# Mutating a nanobody against a PriB/PriC domain protein

The surface this nanobody covers is mostly helical. An N-terminal helix presents aliphatic side chains alongside aspartates and glutamines, and a short strand, a loop and a later helix lie nearby. The target is a primosomal replication protein PriB/PriC domain protein from Enterobacterales, and the sequence may represent only one domain.

Target sequence: MSQTQRAILQALYDDYVQAEHAVLKGRSITLNGQSMTMENLAEIRKGREQLARQLQDLTGRRPLYRTARFS

Starting nanobody: QVQLVETGGGLVQAGGSLRLSCAASGSTLSLQPMGWFRQAPGKEREFVATISNIGDNTYYADSVKGRFTISRDNGKNMVYLQMHSLKPEDTAIYYCAAIGFSFGGVGSYSLYWGQGTQVTVSS

Folding the sequences together gives this model.
């Protein structure tokens, strides 16, 4: 079950990364059935970030980062 | 609107090989991730392999790694699953799927299924 979800989310994440790179180079690209250009960069980035967060939550692992003090 | 049709299933002896094909009819599959899934009798449908929209990244279930290879030919709107070293436990209906994503506030994926092709591996 989690292996399935991870594979699906990873494939989608890779597509969003590719789309972000394409529009930053001034190209248009079809993403998720919709034509995307530089005008859609913010939406592409939000999708990529959401997919990244879902992948992180699914694995239960955090990247190494410094521990902040308690508030 | 998009119709996915799997072919290439059949009866094969353990240790054998088989190649499945998935063809889009109607609308094209352009720029969507694709996958293969399978369902054995009495079991839930399970992930086998996925491939990114341009084919540069592939992912496999642990049970098939090293034995199965997913590929795509976007010029022909085809996705393939090459299966080697087949085992009786690979017996299932194999489904091709297109993967969509809605990323609004919640974000979720959707799978658009083909009709399936039977693979039977005898001992």
């Amino acid at each position: 079950m989690s292996q399935t979800q991870r594979a699906i989310l990873q494939a989608l994440y890779d597509d969003y990364v590719q789309a972000e790179h394409a529009v930053l180079k001034g190209r248009s690209i079809t993403l998720n059935g919709q034509s995307m250009t530089m005008e859609n960069l913010a939406e592409i980035r939000k999708g990529r970030e959401q997919l990244a967060r879902q992948l992180q939550d699914l694995t239960g692992r955090r990247p190494l980062y410094r521990t902040a003090r308690f508030s | 609107q998009v119709q996915l049709v799997e072919t290439g299933g059949g009866l094969v002896q353990a240790g054998g090989s088989l190649r499945l094909s998935c063809a889009a009819s109607g609308s094209t599959l352009s720029l969507q991730p694709m996958g293969w899934f399978r369902q054995a009798p009495g079991k839930e449908r399970e992930f086998v392999a996925t491939i990114s929209n341009i084919g540069d990244n592939t992912y496999y279930a642990d049970s098939v790694k090293g034995r199965f290879t997913i590929s795509r030919d976007n010029g022909k709107n085809m996705v393939y699953l090459q299966m080697h070293s087949l085992k009786p436990e690979d017996t299932a209906i194999y489904y091709c799927a297109a993967i969509g994503f809605s990323f609004g506030g919640v974000g979720s994926y959707s799978l658009y299924w083909g009709q399936g092709t039977q693979v039977t591996v005898s001992s």

Every structure and binding effect described here is computed, and none has been measured. Numbering runs sequentially along each chain, with no antibody scheme. Each mutant is built on, and compared with, the best design so far, called the incumbent.

## CDR3 against the helices

The first mutant is I99L, at a CDR3 isoleucine that rests against the target's I8 and L12. Predicted affinity decreases. The mutant cannot be placed reliably on the target, so its contacts are unknown. Leucine is just as hydrophobic but branches farther from the backbone, which suggests that shape matters here.

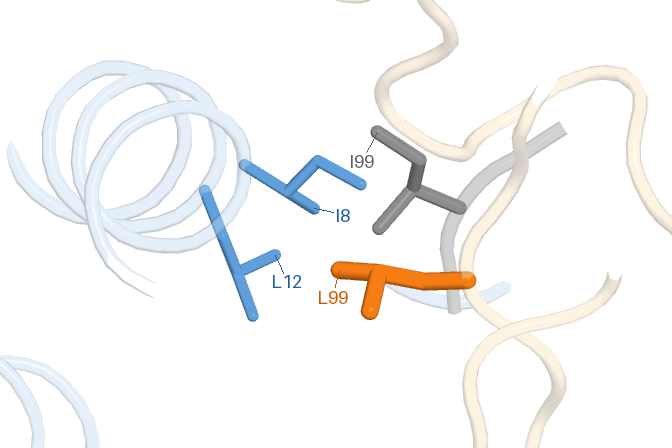
I99L beside the target's I8 and L12, with the old side chain gray, the new one orange and target residues blue. In every panel, a dashed line is a polar contact in that particular model; the discussion ignores those that don't recur across predictions.

V106G removes a CDR3 side chain from a residue whose backbone hydrogen-bonds to the target's Q50. The mutation is predicted to be helpful, and this mutant becomes the incumbent. G106 only grazes Q50 and Q54 of the target, while the binder's S52 gains contact with target A11. The local contacts do not explain the gain, though glycine's flexibility may let the loop settle more comfortably.

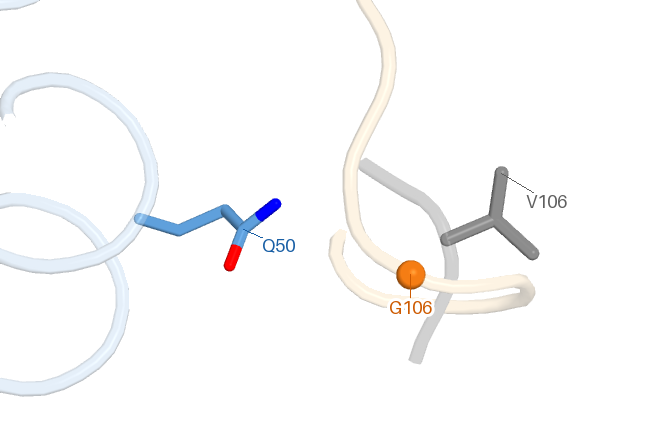
V106G with the target's Q50.

F101R replaces a CDR3 ring that lies against the target's L12, Y16 and L51, at a position whose backbone hydrogen-bonds to target N32. The calculation disfavors it. R101 touches N32 but loses the hydrogen bond and the ring's hydrophobic partners. A flexible, charged side chain is probably a poor substitute in such a nonpolar site.

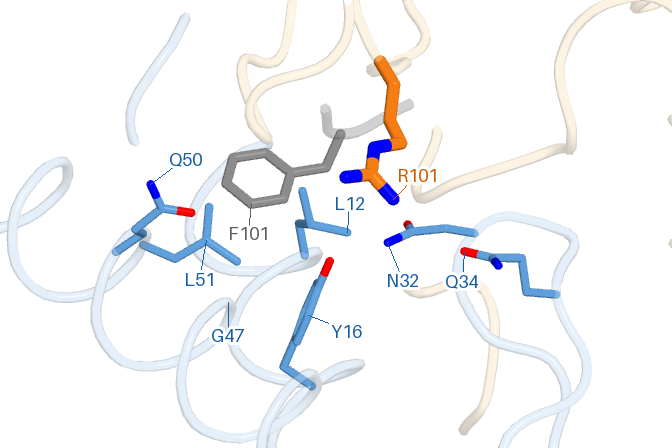
F101R amid target residues including L12, Y16, N32 and L51.

## CDR1 and CDR3 around the target's I8 and L12

The next mutant combines Q32N in CDR1 with Y109I in CDR3. The binder's Q32 touches the target's N32, and Y109 covers target I8 and L9. Predicted binding is reduced. The shorter asparagine only brushes the target's D15, N32 and G33, while I109 keeps I8 and L9 and adds L12. In CDR2, T50 and S52 lose contact with the helix, and I54 loses its backbone hydrogen bond to target D15. The binder may sit differently, but the pair does not reveal which mutation is responsible.

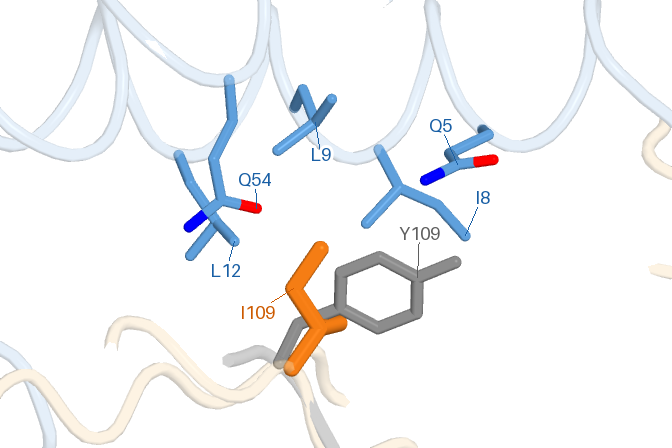
Y109I near the target's Q5, I8, L9, L12 and Q54.

P33L changes a CDR1 proline nestled against the target's A11 and L12. It is expected to reduce affinity. Leucine keeps both partners, and the binder's Q32 gains a hydrogen bond to target D15. However, binder L31 leaves target T30, and framework F47 leaves target Q3 and T4. The larger residue seems to shift the binder, trading contacts far from the mutation.

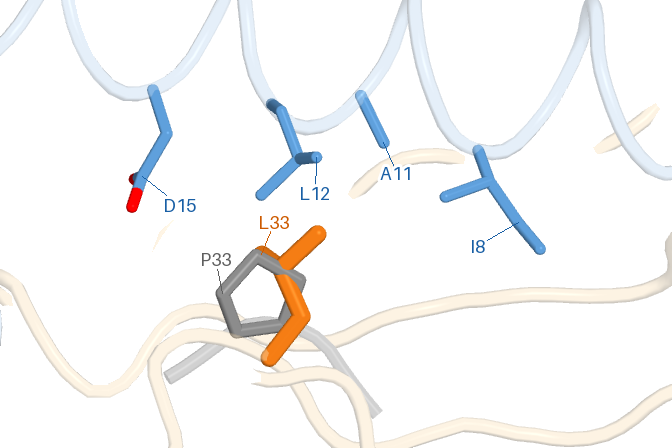
P33L with the target's I8, A11, L12 and D15.

Y109L puts leucine in place of the tyrosine over the target's I8 and L9. Predicted affinity decreases sharply. No dependable binding geometry emerges, so the cause is uncertain, but hydrophobicity alone does not seem to replace the broad ring.

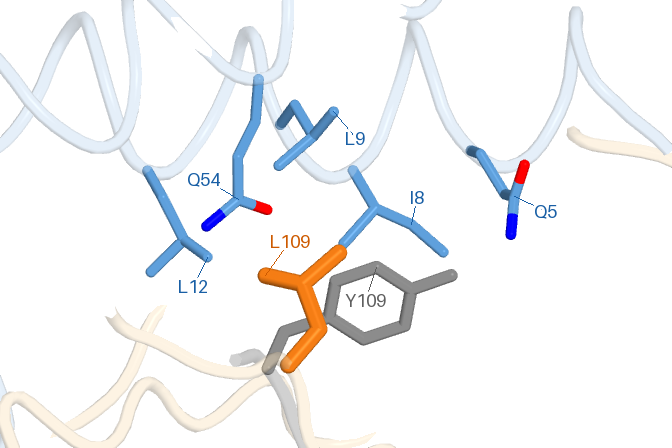
Y109L near the target's Q5, I8, L9, L12 and Q54.

I99Y and F101L arrive together. The binder's I99 contacts target I8 and L12, and F101 contacts L12, Y16 and L51. This mutant is strongly disfavored by the calculation. Y99 retains both partners, while L101 keeps Y16, L51 and the backbone bond to N32 but no longer reaches L12. The binder's I54 also loses its hold on target D15. Extra bulk at 99, a smaller side chain at 101, or both could be to blame.

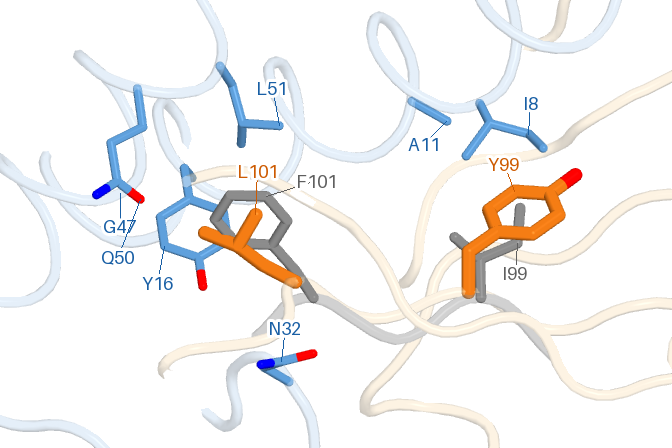
I99Y and F101L among target residues including I8, Y16, N32 and L51.

L31V shortens a CDR1 side chain that leans on the target's T30. The change is predicted to be harmless, with no clear gain, so the incumbent stays. V31 still meets T30 and also touches target G33. This edge of the interface apparently accepts either aliphatic residue.

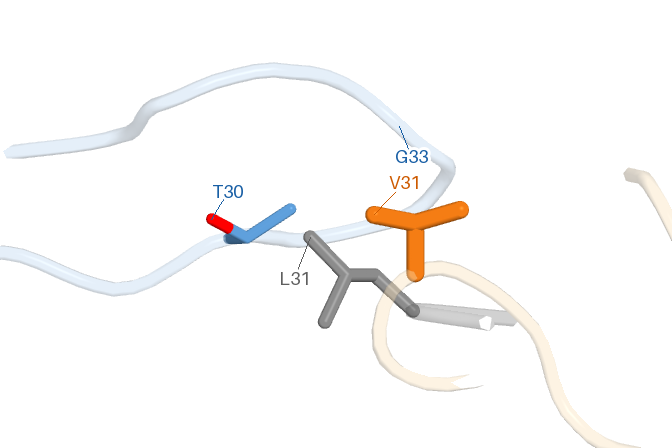
L31V with the target's T30 and G33.

## CDR2 and the site around the target's Y16

G55V and F101Y form the next mutant. G55, in CDR2, has no lasting contact with the target, whereas F101 sits among target L12, Y16 and L51. Predicted binding is improved, and both mutations join V106G in the incumbent. V55 now touches target Q18. Y101 preserves the ring's contacts and the backbone bond to N32, and adds a hydrogen bond to target Q54. Tyrosine can offer a nonpolar face and a polar tip at once, but either mutation could account for the gain.

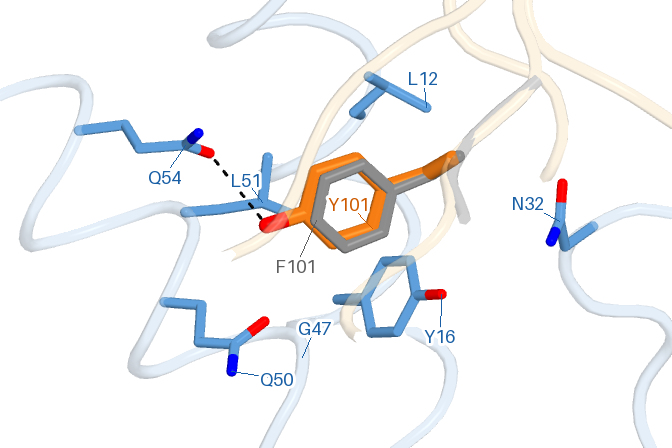
F101Y with target residues including L12, Y16, L51 and Q54.

N57S alters a CDR2 asparagine that hydrogen-bonds to the target's D14. This is predicted to be harmful. Serine also bonds to D14 and lies against it, while in CDR1, L31 gains target G33 and Q32 loses target N32. These contacts offer no clear explanation, although the longer amide may meet the carboxylate at a better angle.

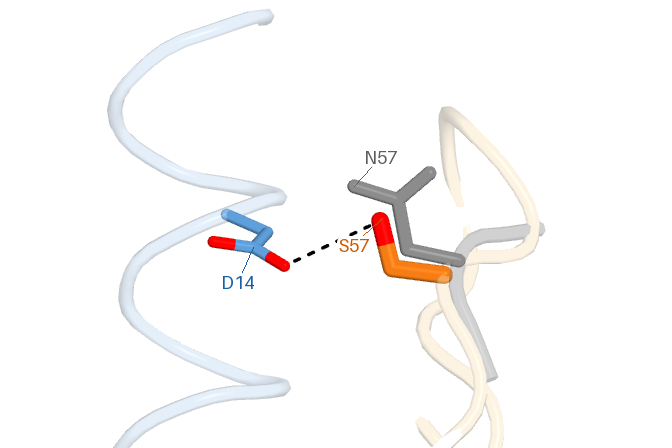
N57S with the target's D14.

Another mutant pairs I54R with Y101G. In CDR2, I54 contacts the target's D15, Q18, A19 and I29, and its backbone bonds to D15. Y101 lies against target L12, Y16 and L51 and bonds to Q54. Together the mutations are expected to reduce affinity greatly. R54 merely skims Q18, and G101 retains only the backbone bond to N32. Both nonpolar patches lose their partners, a plausible cause, though the cost cannot be divided between them.

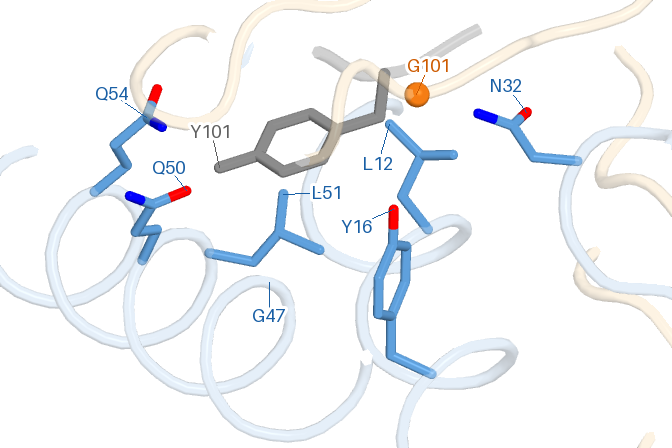
Y101G with target residues including L12, Y16, N32, L51 and Q54.

## CDR3 and its neighbors across the helical face

F103I changes a CDR3 phenylalanine that rests on the target's E43 and G47 and bonds to Q50 through its backbone. Predicted affinity increases, and F103I is carried into the incumbent. Isoleucine keeps E43 and the Q50 bond but gives up G47. Nothing new in the contacts explains the improvement. Perhaps a compact side chain fits this largely polar stretch of helix more easily.

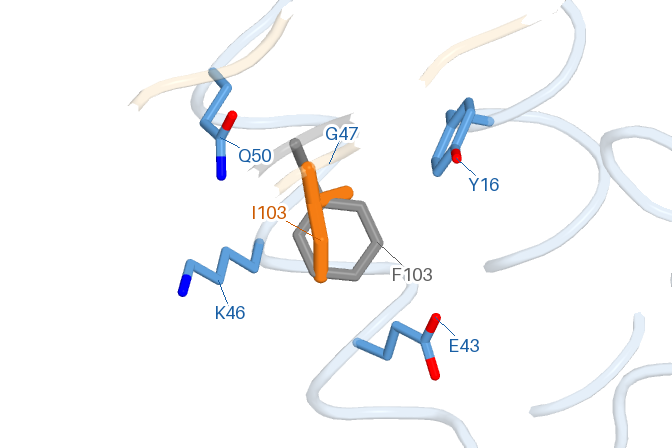
F103I near the target's Y16, E43, K46, G47 and Q50.

Y109I is now made alone, again replacing the ring that covers the target's I8 and L9. Predicted binding is greatly reduced. I109 still touches both residues, while the binder's L31 gains target G33 and its Q32 loses target N32. Keeping the same partners need not mean covering them equally well, and isoleucine probably buries less surface than tyrosine.

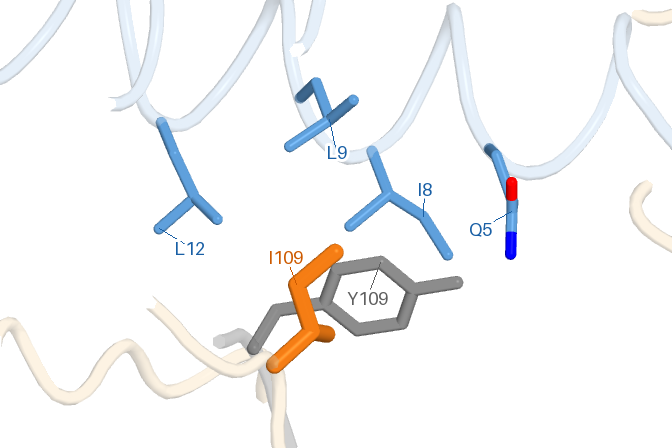
Y109I with the target's Q5, I8, L9 and L12.

Y109L is also revisited in the current incumbent, at the same contact with target I8 and L9. The calculation strongly disfavors it. This time the model shows leucine against both residues, but binder I54 loses target A19, and framework D62 loses its backbone bond to target Q3. Neither aliphatic shape substitutes for tyrosine, which points to a need for its size, flat ring or hydroxyl.

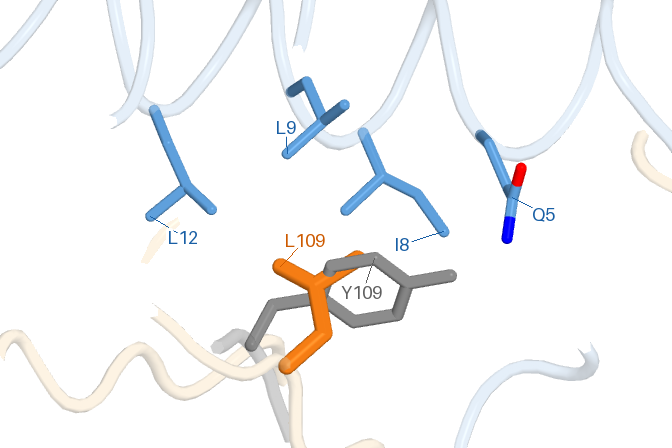
Y109L with the target's Q5, I8, L9 and L12.

Y59S in CDR2 comes with S102G in CDR3. Y59 lies along the target's Q10 and A11 and hydrogen-bonds to D14, while S102 makes only glancing contact with target Q50. The pair is predicted to be harmful. S59 manages a faint contact with target A7, and G102 has no persistent partner. Serine keeps a hydroxyl but lacks the reach to deliver it to D14. That is the more visible loss, although S102G may contribute.

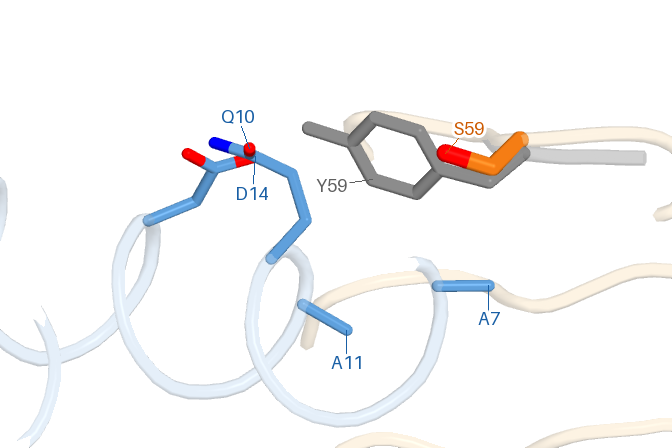
Y59S with the target's A7, Q10, A11 and D14.

P33W and I54N change the proline against target A11 and L12 and the isoleucine against target D15, Q18, A19 and I29. Predicted affinity decreases steeply. The complex is too uncertain for contacts to be read. Tryptophan may crowd the helix, and asparagine may suit A19 and I29 poorly, but neither mutation is isolated.

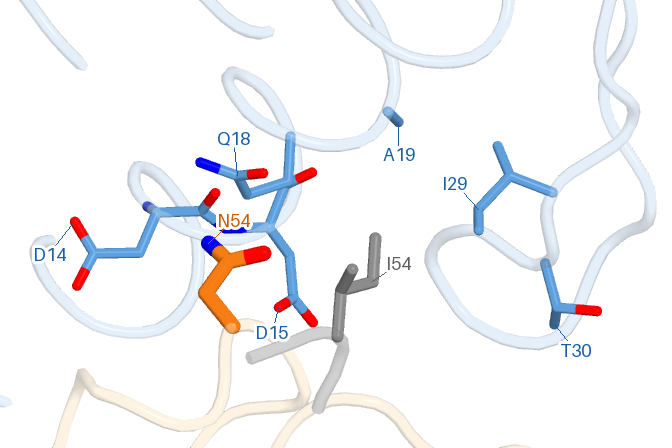
I54N, laid onto the earlier design's pose, with target residues including D15, Q18, A19 and I29.

## The interface as a whole

The best design carries G55V, F101Y, F103I and V106G. Its predicted binding is far better than that of the starting nanobody, and its interface is modelled with confidence.

Final nanobody: QVQLVETGGGLVQAGGSLRLSCAASGSTLSLQPMGWFRQAPGKEREFVATISNIVDNTYYADSVKGRFTISRDNGKNMVYLQMHSLKPEDTAIYYCAAIGYSIGGGGSYSLYWGQGTQVTVSS

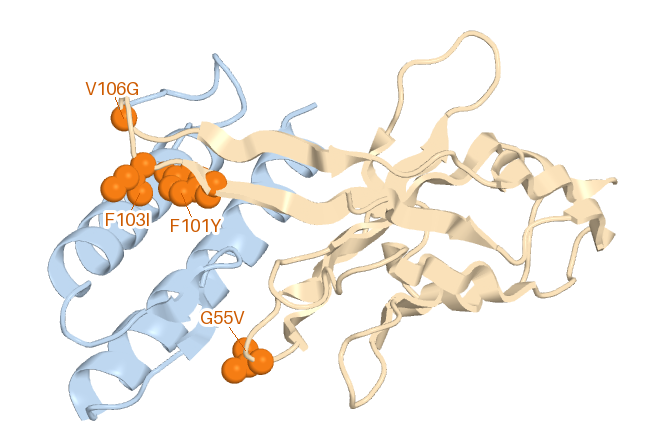
The final complex, with the target pale blue, the binder pale orange and side chains that differ from the start as orange spheres.

The predictions favor closely fitted hydrophobic cover for the target's I8, L9, A11 and L12, supplied by the binder's P33, I99 and Y109. They also favor an aromatic ring at binder position 101 against target L12, Y16 and L51, where tyrosine adds hydrogen bonds to Q50 and Q54 in the final model.

In CDR2, the favored arrangement has N57 and Y59 bonding to target D14, the backbone at 53 and 54 bonding to D15, and nonpolar I54 and V55 beside Q18. Toward the later helix, the predictions prefer isoleucine to phenylalanine at binder position 103 and glycine to valine at 106. Position 31 tolerates leucine or valine.

The changes to avoid, by these predictions, are aliphatic replacements for Y109, leucine at 33 or 99, arginine at 101 and serine at 57. Bulk at 99, small residues at 59 or 101, and polar residues at 54 are also suspect, though they appear only in disfavored pairs.